# A nanobody against tropinone reductase 1: the edits and the interface

The surface covered here is a mostly greasy patch of tropinone reductase 1. One strand, rich in leucine, isoleucine and valine, offers its backbone for pairing, and leucine-lined helices flank it. Asparagines and serines add polar points at the margins. The binder is a nanobody, which meets this patch mainly with its second and third binding loops, CDR2 and CDR3. The structures and binding effects described here are plausible, but all of them are computed and none has been measured.

Target, tropinone reductase 1: MERVSSIFHGKLNILVNNAGTAIFKQVEDHTAEDFSFVMATNFESAFHLSQLAHPLLKASGGGTIIFISSIAGSVAGPLLSVYAATKGAMNQVTKNLACEWAKDKIRVVSVAPGLIKTLLSENAKAKNEKELHDGVISRTPLRRLGGPEEISSIVTFLCMPAASYITGQTIHVDGGLTANGFF

Starting nanobody: QVQLVESGGGLVQAGGSLRLSCAVSGRTSSSDSMGWFRQAPGKEREFVATIQPSIGLILYADSVKGRFTISRDTAKNMVFLQMNSLKIEDTALYYCAVSSAGVVIIFNGGELYDYWGQGTQVTVSS

Predicted structure:
Amino acid sequence: MERVSSIFHGKLNILVNNAGTAIFKQVEDHTAEDFSFVMATNFESAFHLSQLAHPLLKASGGGTIIFISSIAGSVAGPLLSVYAATKGAMNQVTKNLACEWAKDKIRVVSVAPGLIKTLLSENAKAKNEKELHDGVISRTPLRRLGGPEEISSIVTFLCMPAASYITGQTIHVDGGLTANGFF
Amino acid sequence: QVQLVESGGGLVQAGGSLRLSCAVSGRTSSSDSMGWFRQAPGKEREFVATIQPSIGLILYADSVKGRFTISRDTAKNMVFLQMNSLKIEDTALYYCAVSSAGVVIIFNGGELYDYWGQGTQVTVSS
Repeated sequence: MERVSSIFHGKLNILVNNAGTAIFKQVEDHTAEDFSFVMATNFESAFHLSQLAHPLLKASGGGTIIFISSIAGSVAGPLLSVYAATKGAMNQVTKNLACEWAKDKIRVVSVAPGLIKTLLSENAKAKNEKELHDGVISRTPLRRLGGPEEISSIVTFLCMPAASYITGQTIHVDGGLTANGFF
Repeated sequence: QVQLVESGGGLVQAGGSLRLSCAVSGRTSSSDSMGWFRQAPGKEREFVATIQPSIGLILYADSVKGRFTISRDTAKNMVFLQMNSLKIEDTALYYCAVSSAGVVIIFNGGELYDYWGQGTQVTVSS
């Protein structure tokens, strides 16, 4: 708090929370340690950083908090139960912070990506990864994975004045995947 | 423990170019956010640029947009700032910083960045 107050002369108005880790297990195999670690890393850290950022954003005349969530916070995927819970919690906190901090001119938005291409050179693309991608693509109306620029573009836009009426929302950037029931 | 060492600063004429490098030692990931900040004499530290590769996010301060380019080589554990069309007002001590846990933070003083380098001086002459 004391160090934070000494920096109130800052003019920047943006916090993007992109903390995230996953432990992939069946529900019955997750330990209490898995739960505590994933919850602390994904959710508690982002919540705490938002608390620390609040006086800075308020002193700057407002600003924008963006959480990087996931489609896993909105629909079920295999092996992701604890991770998904952290992203669902993030989606709900987005609404609560947006309502409470609107008086301070702070907008709070979640961006929930679907499956995003990684560079092949990072790669170790296993055969199982290809089968996962094909399954996701077949259920995705746009019939492709997203690119990283398709996430950064919406994040950048949400920080602009043109987005001034957008708050309290979770915006899915997933090629229509989470809109699709049975197509 | 993360350590950051900037290099590439120096004296350059207005309109010229410099490329700053930041060598990062210790554990990092593609989800870490890295940024460049600067502090001119008698002024507060200000944000210059930030990059977060896992979501492809790159942001610049308005004063440098179109002239500076941030990039990151995760395999080499390096962050770069290409500075073109340099102006006298770009004269400052330039710092590299890392925010662990995947937080992209855009506050002028670099508040909430965890690790900082000692800086490299850039001096732009007329």

Numbering runs sequentially along each chain, so the nanobody numbers follow no antibody scheme. In the starting model, CDR3 residues Val104 and Ile106 paired through their backbones with target Val16 and Ile14, while CDR2 lay near target Asn18, Ser152 and Thr156.

1. The first mutant combined leucine 59 to methionine in CDR2 with valine 103 to asparagine in CDR3. Leu59 had touched target Thr156, and Val103 had rested on Leu15 and Leu49. The pair was predicted to strengthen binding, and both edits entered the baseline. The binder shifted: Met59 now reached Phe8 and Ile14, while the Asn103 side chain hydrogen-bonded to the backbone of Asn18 and Ala19 and kept Leu49. A polar side chain probably suits that exposed backbone, though the two edits were not separated.

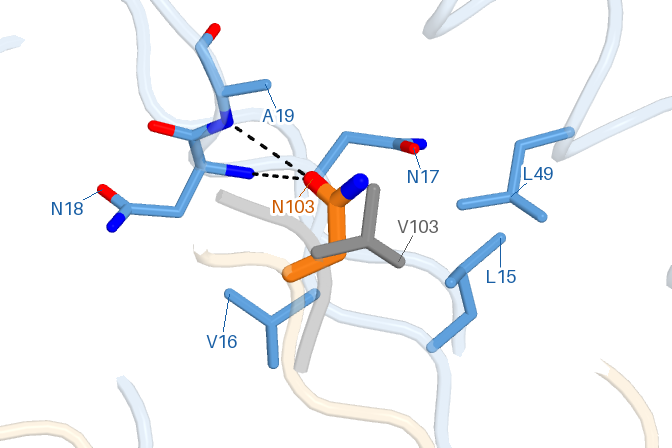
Valine 103 to asparagine, with the old side chain in gray, the new one in orange and target residues including Asn18, Ala19 and Leu49 in blue. Throughout, dashed lines are the polar contacts of just the one model drawn; some don't hold up in repeat predictions, and the text doesn't count them.

2. Three CDR3 edits came next: phenylalanine 107 to leucine, asparagine 108 to leucine and leucine 112 to threonine. Phe107 had touched Asn13, Ile14, Ala53, Leu56 and Leu57; Asn108 had no steady contact; Leu112 had sat among Leu49, Leu52, Ala53 and Leu56. Binding was predicted to weaken greatly, so the baseline stood. Leu107 kept only a contact with Leu12, Leu108 met Lys11, and Thr112 met nothing steadily. The smaller, more polar threonine probably filled the greasy helical site poorly, but the edits' shares are unknown.

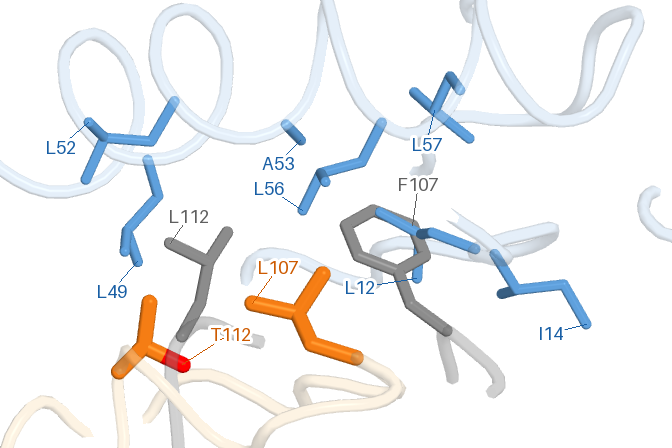
Phenylalanine 107 to leucine and leucine 112 to threonine, near target Leu49, Ala53, Leu56 and Leu57.

3. Isoleucine 106 to phenylalanine was tried alone. Ile106 had touched Leu12 and Ile14 and paired with Ile14 through its backbone. This mutant was predicted to weaken binding, and the baseline was kept. Phe106 preserved all of those contacts, so they do not explain the loss; the larger aromatic ring may simply have fitted less well.

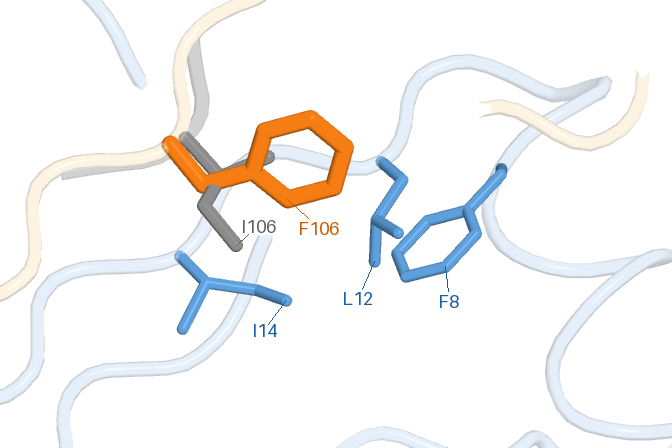
Isoleucine 106 to phenylalanine, beside target Phe8, Leu12 and Ile14.

4. Glutamine 52 to lysine in CDR2 was joined to valine 104 to tryptophan in CDR3. Gln52 had made only a slight contact with Asn18, whereas Val104 had paired with Val16 by backbone and also lain against it. A large predicted weakening followed, and neither edit was kept. The model could not place this mutant reliably, so no new contacts can be read. Tryptophan's bulk in place of a small valine is a possible cause.

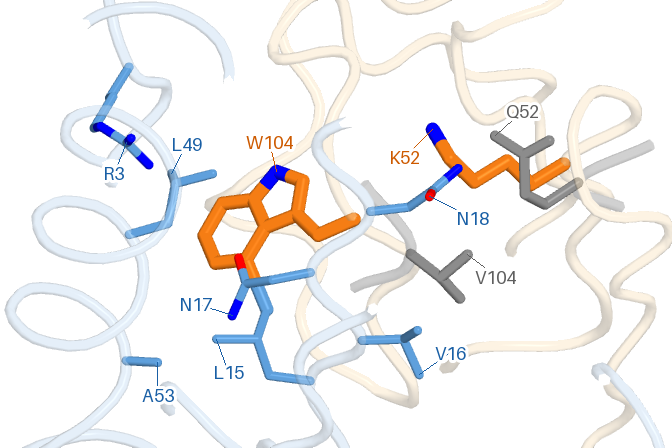
Glutamine 52 to lysine and valine 104 to tryptophan, with target Val16, Asn18 and Leu49 among the residues drawn.

5. Phenylalanine 107 to isoleucine was a single edit at a residue touching Asn13, Ile14, Ala53, Leu56 and Leu57. It was predicted to strengthen binding, and Ile107 joined the baseline. Isoleucine kept every one of those contacts except Asn13, while Met59 lost Phe8 and Glu111 lost Leu56. Since contacts fell overall, they do not account for the gain; a compact aliphatic side chain may suit this greasy site better than an aromatic ring.

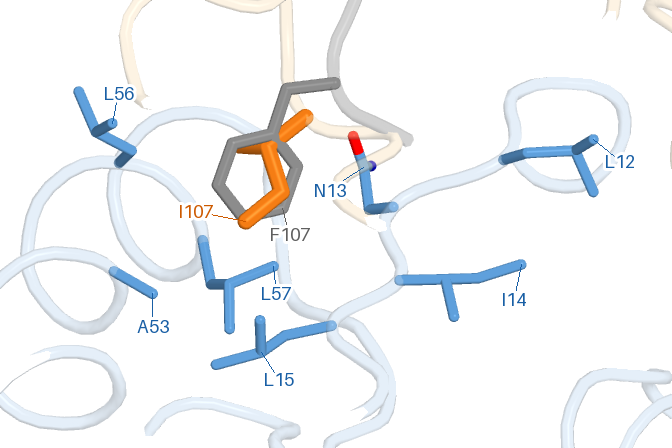
Phenylalanine 107 to isoleucine, facing target Ile14, Ala53, Leu56 and Leu57.

6. This mutant carried isoleucine 55 to proline, asparagine 103 to tryptophan and isoleucine 107 to valine. Ile55 had touched Asn18, Ile68 and Ile151 and paired with Ser152 by backbone; Asn103 had held the backbone of Asn18 and Ala19 and touched Leu49; Ile107 had met Ile14, Ala53, Leu56 and Leu57. Together the edits were predicted to weaken binding greatly, leaving the baseline unchanged. No dependable placement emerged. Bulky tryptophan is a poor stand-in for small, polar asparagine, but blame cannot be assigned.

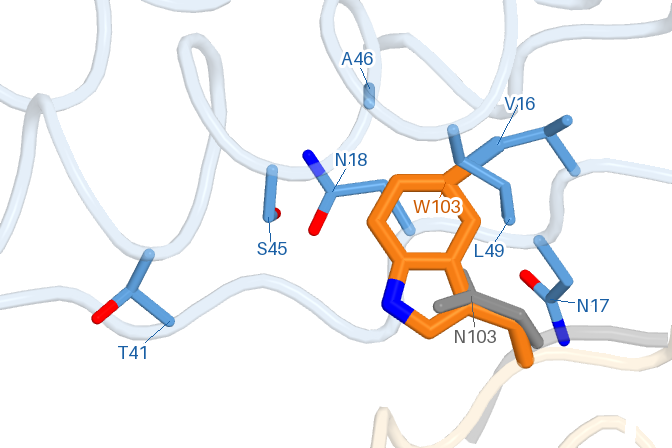
Asparagine 103 to tryptophan, near target Asn18, Ser45 and Leu49.

7. Glycine 102 to leucine was tested by itself, at a position whose backbone hydrogen-bonded to Asn18. Predicted binding weakened greatly, and glycine stayed. Leu102 only grazed Asn18 and Ala19, and the hydrogen bond vanished. Also gone were Ile55's contacts with Ile151 and Ser152 and Asn108's hydrogen bond to Ser60. A sizeable side chain probably crowded a place where glycine had none.

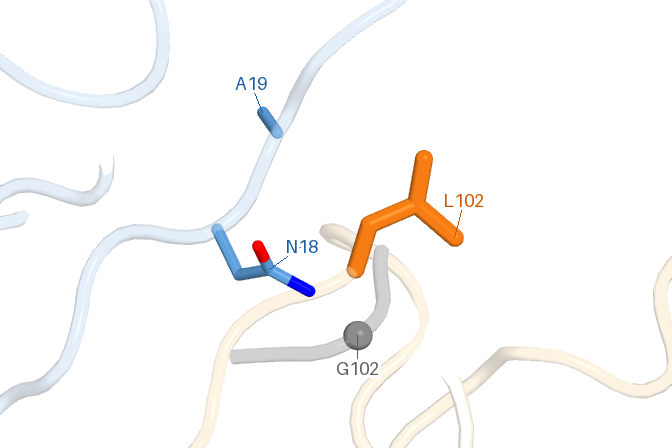
Glycine 102 to leucine, beside target Asn18 and Ala19.

8. Valine 104 to phenylalanine, asparagine 108 to valine and leucine 112 to alanine were combined. Val104 had paired with and touched Val16, Asn108 had hydrogen-bonded to Ser60, and Leu112 had nestled among Leu49, Leu52, Ala53 and Leu56. The mutant was predicted to bind far more weakly, so none was adopted. Its placement was unreliable. Alanine offers less greasy surface than leucine, and valine's side chain cannot hydrogen-bond, but either or neither may have been decisive.

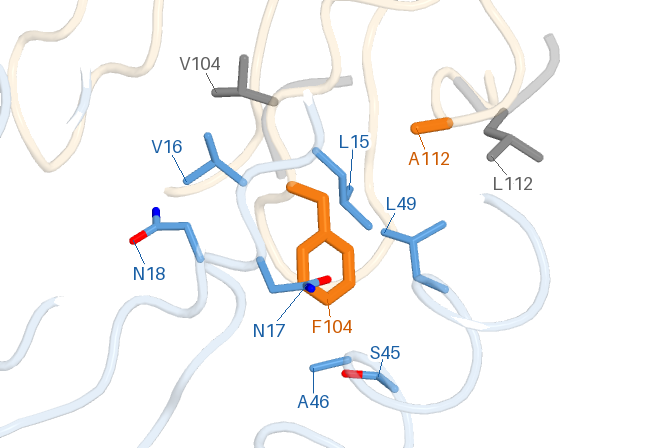
Valine 104 to phenylalanine and leucine 112 to alanine, laid onto the earlier design's pose, near target Val16 and Leu49.

9. Leucine 112 to phenylalanine was made alone, against the same Leu49, Leu52, Ala53 and Leu56. It was predicted to weaken binding greatly, and leucine remained. Phe112 kept all four contacts and added Leu12, yet the binder shifted. Ile55 lost Asn18, Met59 lost Ile14, and Gly102 lost its backbone hydrogen bond to Asn18. The larger ring may have gained local contact at the expense of the rest.

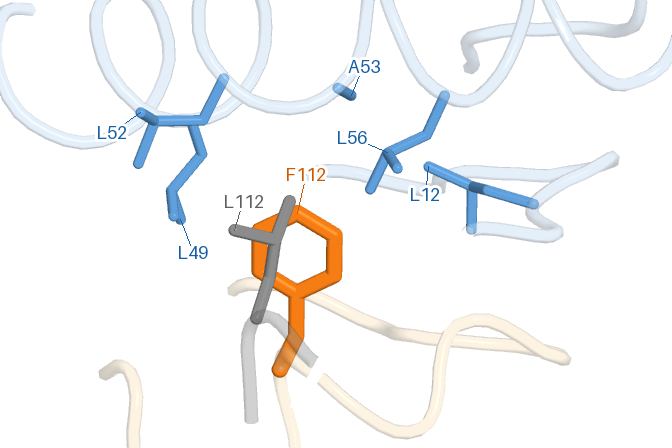
Leucine 112 to phenylalanine, among target Leu12, Leu49, Leu52, Ala53 and Leu56.

10. Glycine 56 to alanine, isoleucine 58 to valine and serine 99 to asparagine were introduced together. The backbone of Gly56 had hydrogen-bonded to Ser152; the other two residues had no steady contact. Binding was predicted to strengthen, and all three edits were carried forward. Ala56 kept the hydrogen bond and newly touched Pro148, while Val58 and Asn99 still met nothing steadily. Alanine's small nonpolar side chain may have helped, though the trio was not separated.

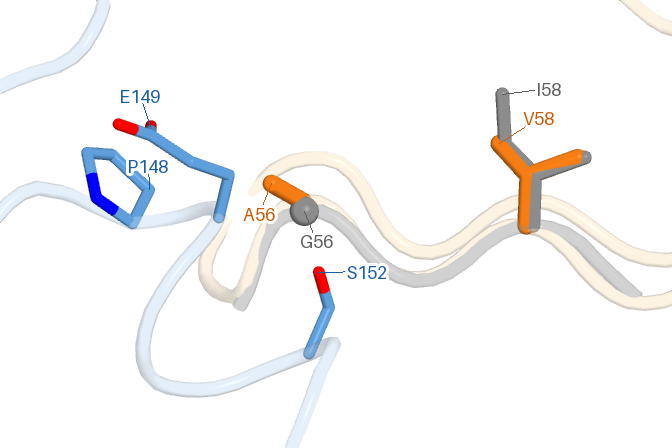
Glycine 56 to alanine and isoleucine 58 to valine, near target Pro148, Glu149 and Ser152.

11. Asparagine 103 to valine restored the starting residue in the newer baseline. Asn103 had hydrogen-bonded to the backbone of Asn18 and Ala19 and touched Leu49. This single edit was predicted to weaken binding greatly, so asparagine stayed. Val103 touched Leu15, Asn17 and Leu49, but its side chain could not replace the hydrogen bonds, a likely reason for the loss. Gly102's bond to Asn18 disappeared too.

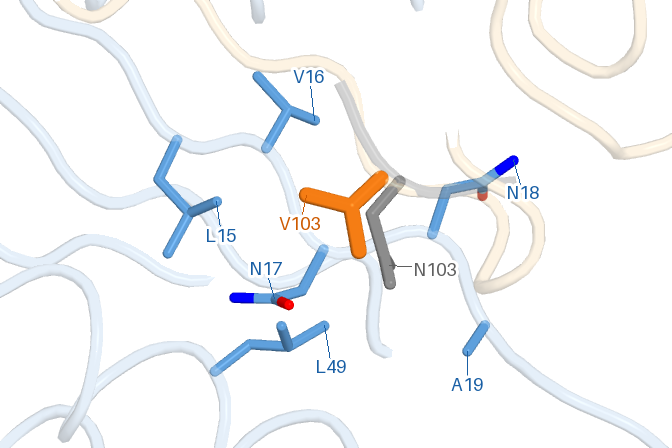
Asparagine 103 to valine, near target Leu15, Asn18, Ala19 and Leu49.

12. Three CDR2 edits followed: serine 54 to asparagine, isoleucine 55 to threonine and methionine 59 to tyrosine. Ser54 had hydrogen-bonded to Asn18, Ile55 had touched Asn18, Ile68 and Ile151, and Met59 had touched Ile14. The prediction was much weaker binding, and the baseline held. Asn54 and Thr55 came only marginally near Thr118, Tyr59 moved to Ser152, and Ala56 lost both Pro148 and its hydrogen bond to Ser152. Threonine is more polar than isoleucine and may suit the greasy contacts less, but the edits cannot be ranked.

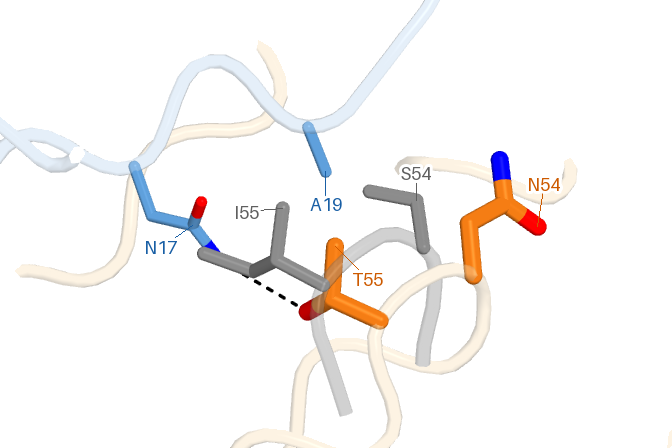
Serine 54 to asparagine and isoleucine 55 to threonine, with the old binder laid onto the new pose, near target Asn17 and Ala19.

13. Valine 104 to glutamate stood alone, at the residue that paired with and lay against Val16. A large predicted weakening kept valine in place. Glu104 retained both contacts, but the binder shifted: Phe47 and Ile106 lost Leu12, and Ile105 lost Leu49. Placing a negative charge against greasy Val16 is a plausible cost.

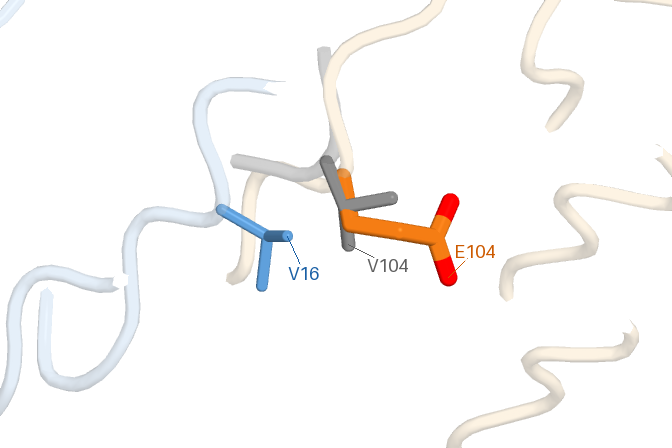
Valine 104 to glutamate, beside target Val16.

14. Alanine 56 to proline was paired with isoleucine 107 to phenylalanine. Ala56 had touched Pro148 and hydrogen-bonded to Ser152 through its backbone; Ile107 had touched Ala53, Leu56 and Leu57. Much weaker binding was predicted, and neither edit was retained. Pro56 met Pro148 and Ser152 without the hydrogen bond, and Phe107 added Asn13 to its old contacts. Ser54 lost Asn18. The missing hydrogen bonds may matter, but the separate effects are unresolved.

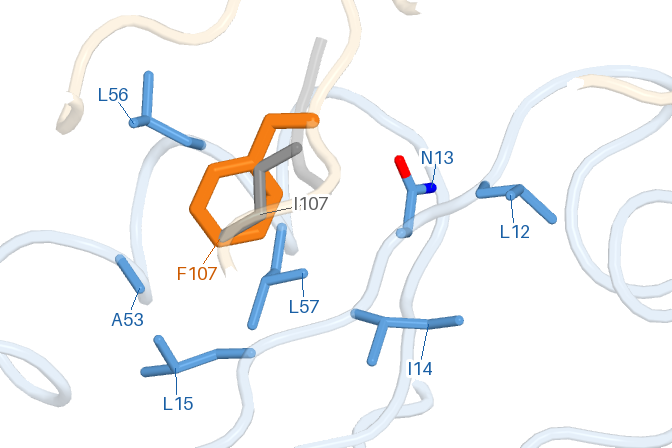
Isoleucine 107 to phenylalanine, near target Asn13, Ala53, Leu56 and Leu57.

15. Leucine 57 to proline, glycine 102 to arginine and isoleucine 105 to leucine were made together. Leu57 had touched Ser152 and Val155, Gly102 had hydrogen-bonded to Asn18 by backbone, and Ile105 had touched Leu49. Binding was predicted to weaken greatly, so the baseline remained. The mutant's position could not be modelled with confidence. Arginine put a long, charged side chain where there had been none, one possible cause among three edits.

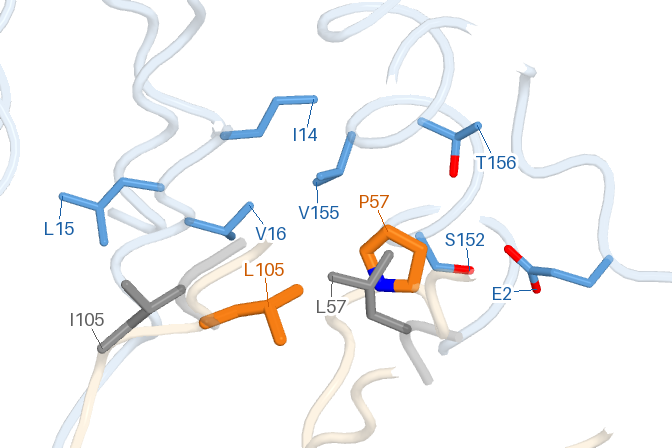
Leucine 57 to proline and isoleucine 105 to leucine, near target Leu15, Ser152 and Val155.

16. Alanine 56 to glycine, valine 58 to isoleucine and asparagine 103 to valine returned three positions to their starting residues. Ala56 had met Pro148 and Ser152, Val58 nothing steadily, and Asn103 the backbone of Asn18 and Ala19 plus Leu49. The mutant was predicted to weaken binding greatly and was set aside. Gly56 kept only the Ser152 hydrogen bond, Ile58 remained without steady contact, and Val103 touched Leu15, Asn17 and Leu49. Losing asparagine's hydrogen bonds probably contributed, as the same edit alone had also been unfavorable.

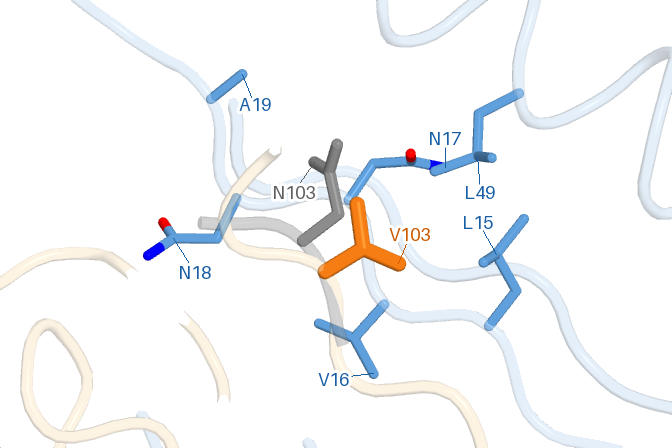
Asparagine 103 to valine, in the mutant that also carried edits at 56 and 58, near target Asn17, Asn18 and Leu49.

17. Valine 104 to phenylalanine, isoleucine 107 to phenylalanine and aspartate 114 to leucine were combined. Val104 had paired with and touched Val16, Ile107 had touched Ala53, Leu56 and Leu57, and Asp114 had no steady contact. Predicted binding fell greatly, and the baseline was unchanged. Phe104 kept Val16 and added Asn18, but Phe107 met only Ile14, and Leu114 met nothing steadily. Two added aromatic rings may have been too bulky, though their effects were not separated.

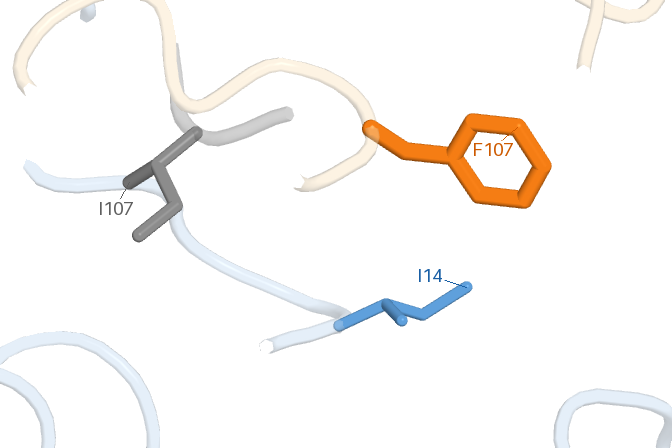
Isoleucine 107 to phenylalanine, with the old binder laid onto the new pose, beside target Ile14.

18. Glycine 102 to leucine was combined with isoleucine 106 to valine. Gly102 had hydrogen-bonded to Asn18 by backbone, and Ile106 had touched Leu12 and Ile14 while pairing with Ile14. The double mutant was predicted to weaken binding greatly and was not adopted. Leu102 moved against Ser45, and Val106 touched Leu12, Ile14 and Leu15 only faintly, without the backbone pairing. The side chain added at 102 probably hurt, as it had alone; valine's share is unclear.

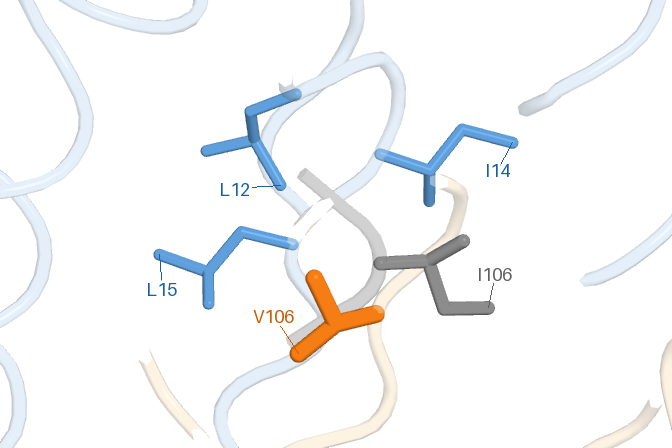
Isoleucine 106 to valine, near target Leu12, Ile14 and Leu15.

The overall best was therefore the baseline set by the tenth mutant. It carries Ala56, Val58, Met59, Asn99, Asn103 and Ile107, and is predicted to bind far more strongly than the starting nanobody.

Final nanobody: QVQLVESGGGLVQAGGSLRLSCAVSGRTSSSDSMGWFRQAPGKEREFVATIQPSIALVMYADSVKGRFTISRDTAKNMVFLQMNSLKIEDTALYYCAVNSAGNVIIINGGELYDYWGQGTQVTVSS

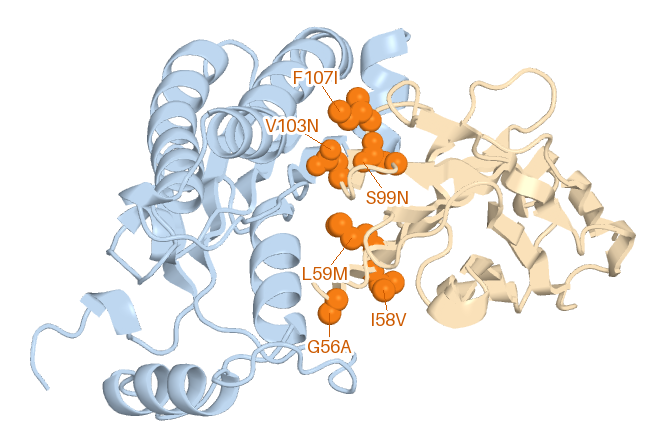
The whole final complex, with the target in pale blue, the binder in pale orange and the side chains that differ from the start as orange spheres.

What this target wants from a binder, as far as the predictions go, is a CDR3 that pairs with its strand and fills the greasy ground beside it. Position 103 favors asparagine, whose side chain reaches the backbone of Asn18 and Ala19; valine was unfavorable there even alone. Position 102 favors glycine, and leucine alone was costly. At 104, valine suits Val16, and glutamate alone was costly; phenylalanine and tryptophan failed only in company.

Positions 106, 107 and 112 favor aliphatic side chains: isoleucine, isoleucine and leucine. Phenylalanine was worse at each when compared directly, so extra contacts or bulk should not be assumed to help. Smaller replacements at these positions were tested only in combinations, so their individual costs remain open.

In CDR2, the predictions favor keeping Ser54, Ile55 and Leu57, and a small alanine at 56 that touches Pro148 while its backbone holds Ser152. Support for alanine 56 and methionine 59 is weaker, since each arrived with other edits. Above all, the predictions advise against charge facing Val16, side chains at 102, and aromatic bulk in the greasy CDR3 positions.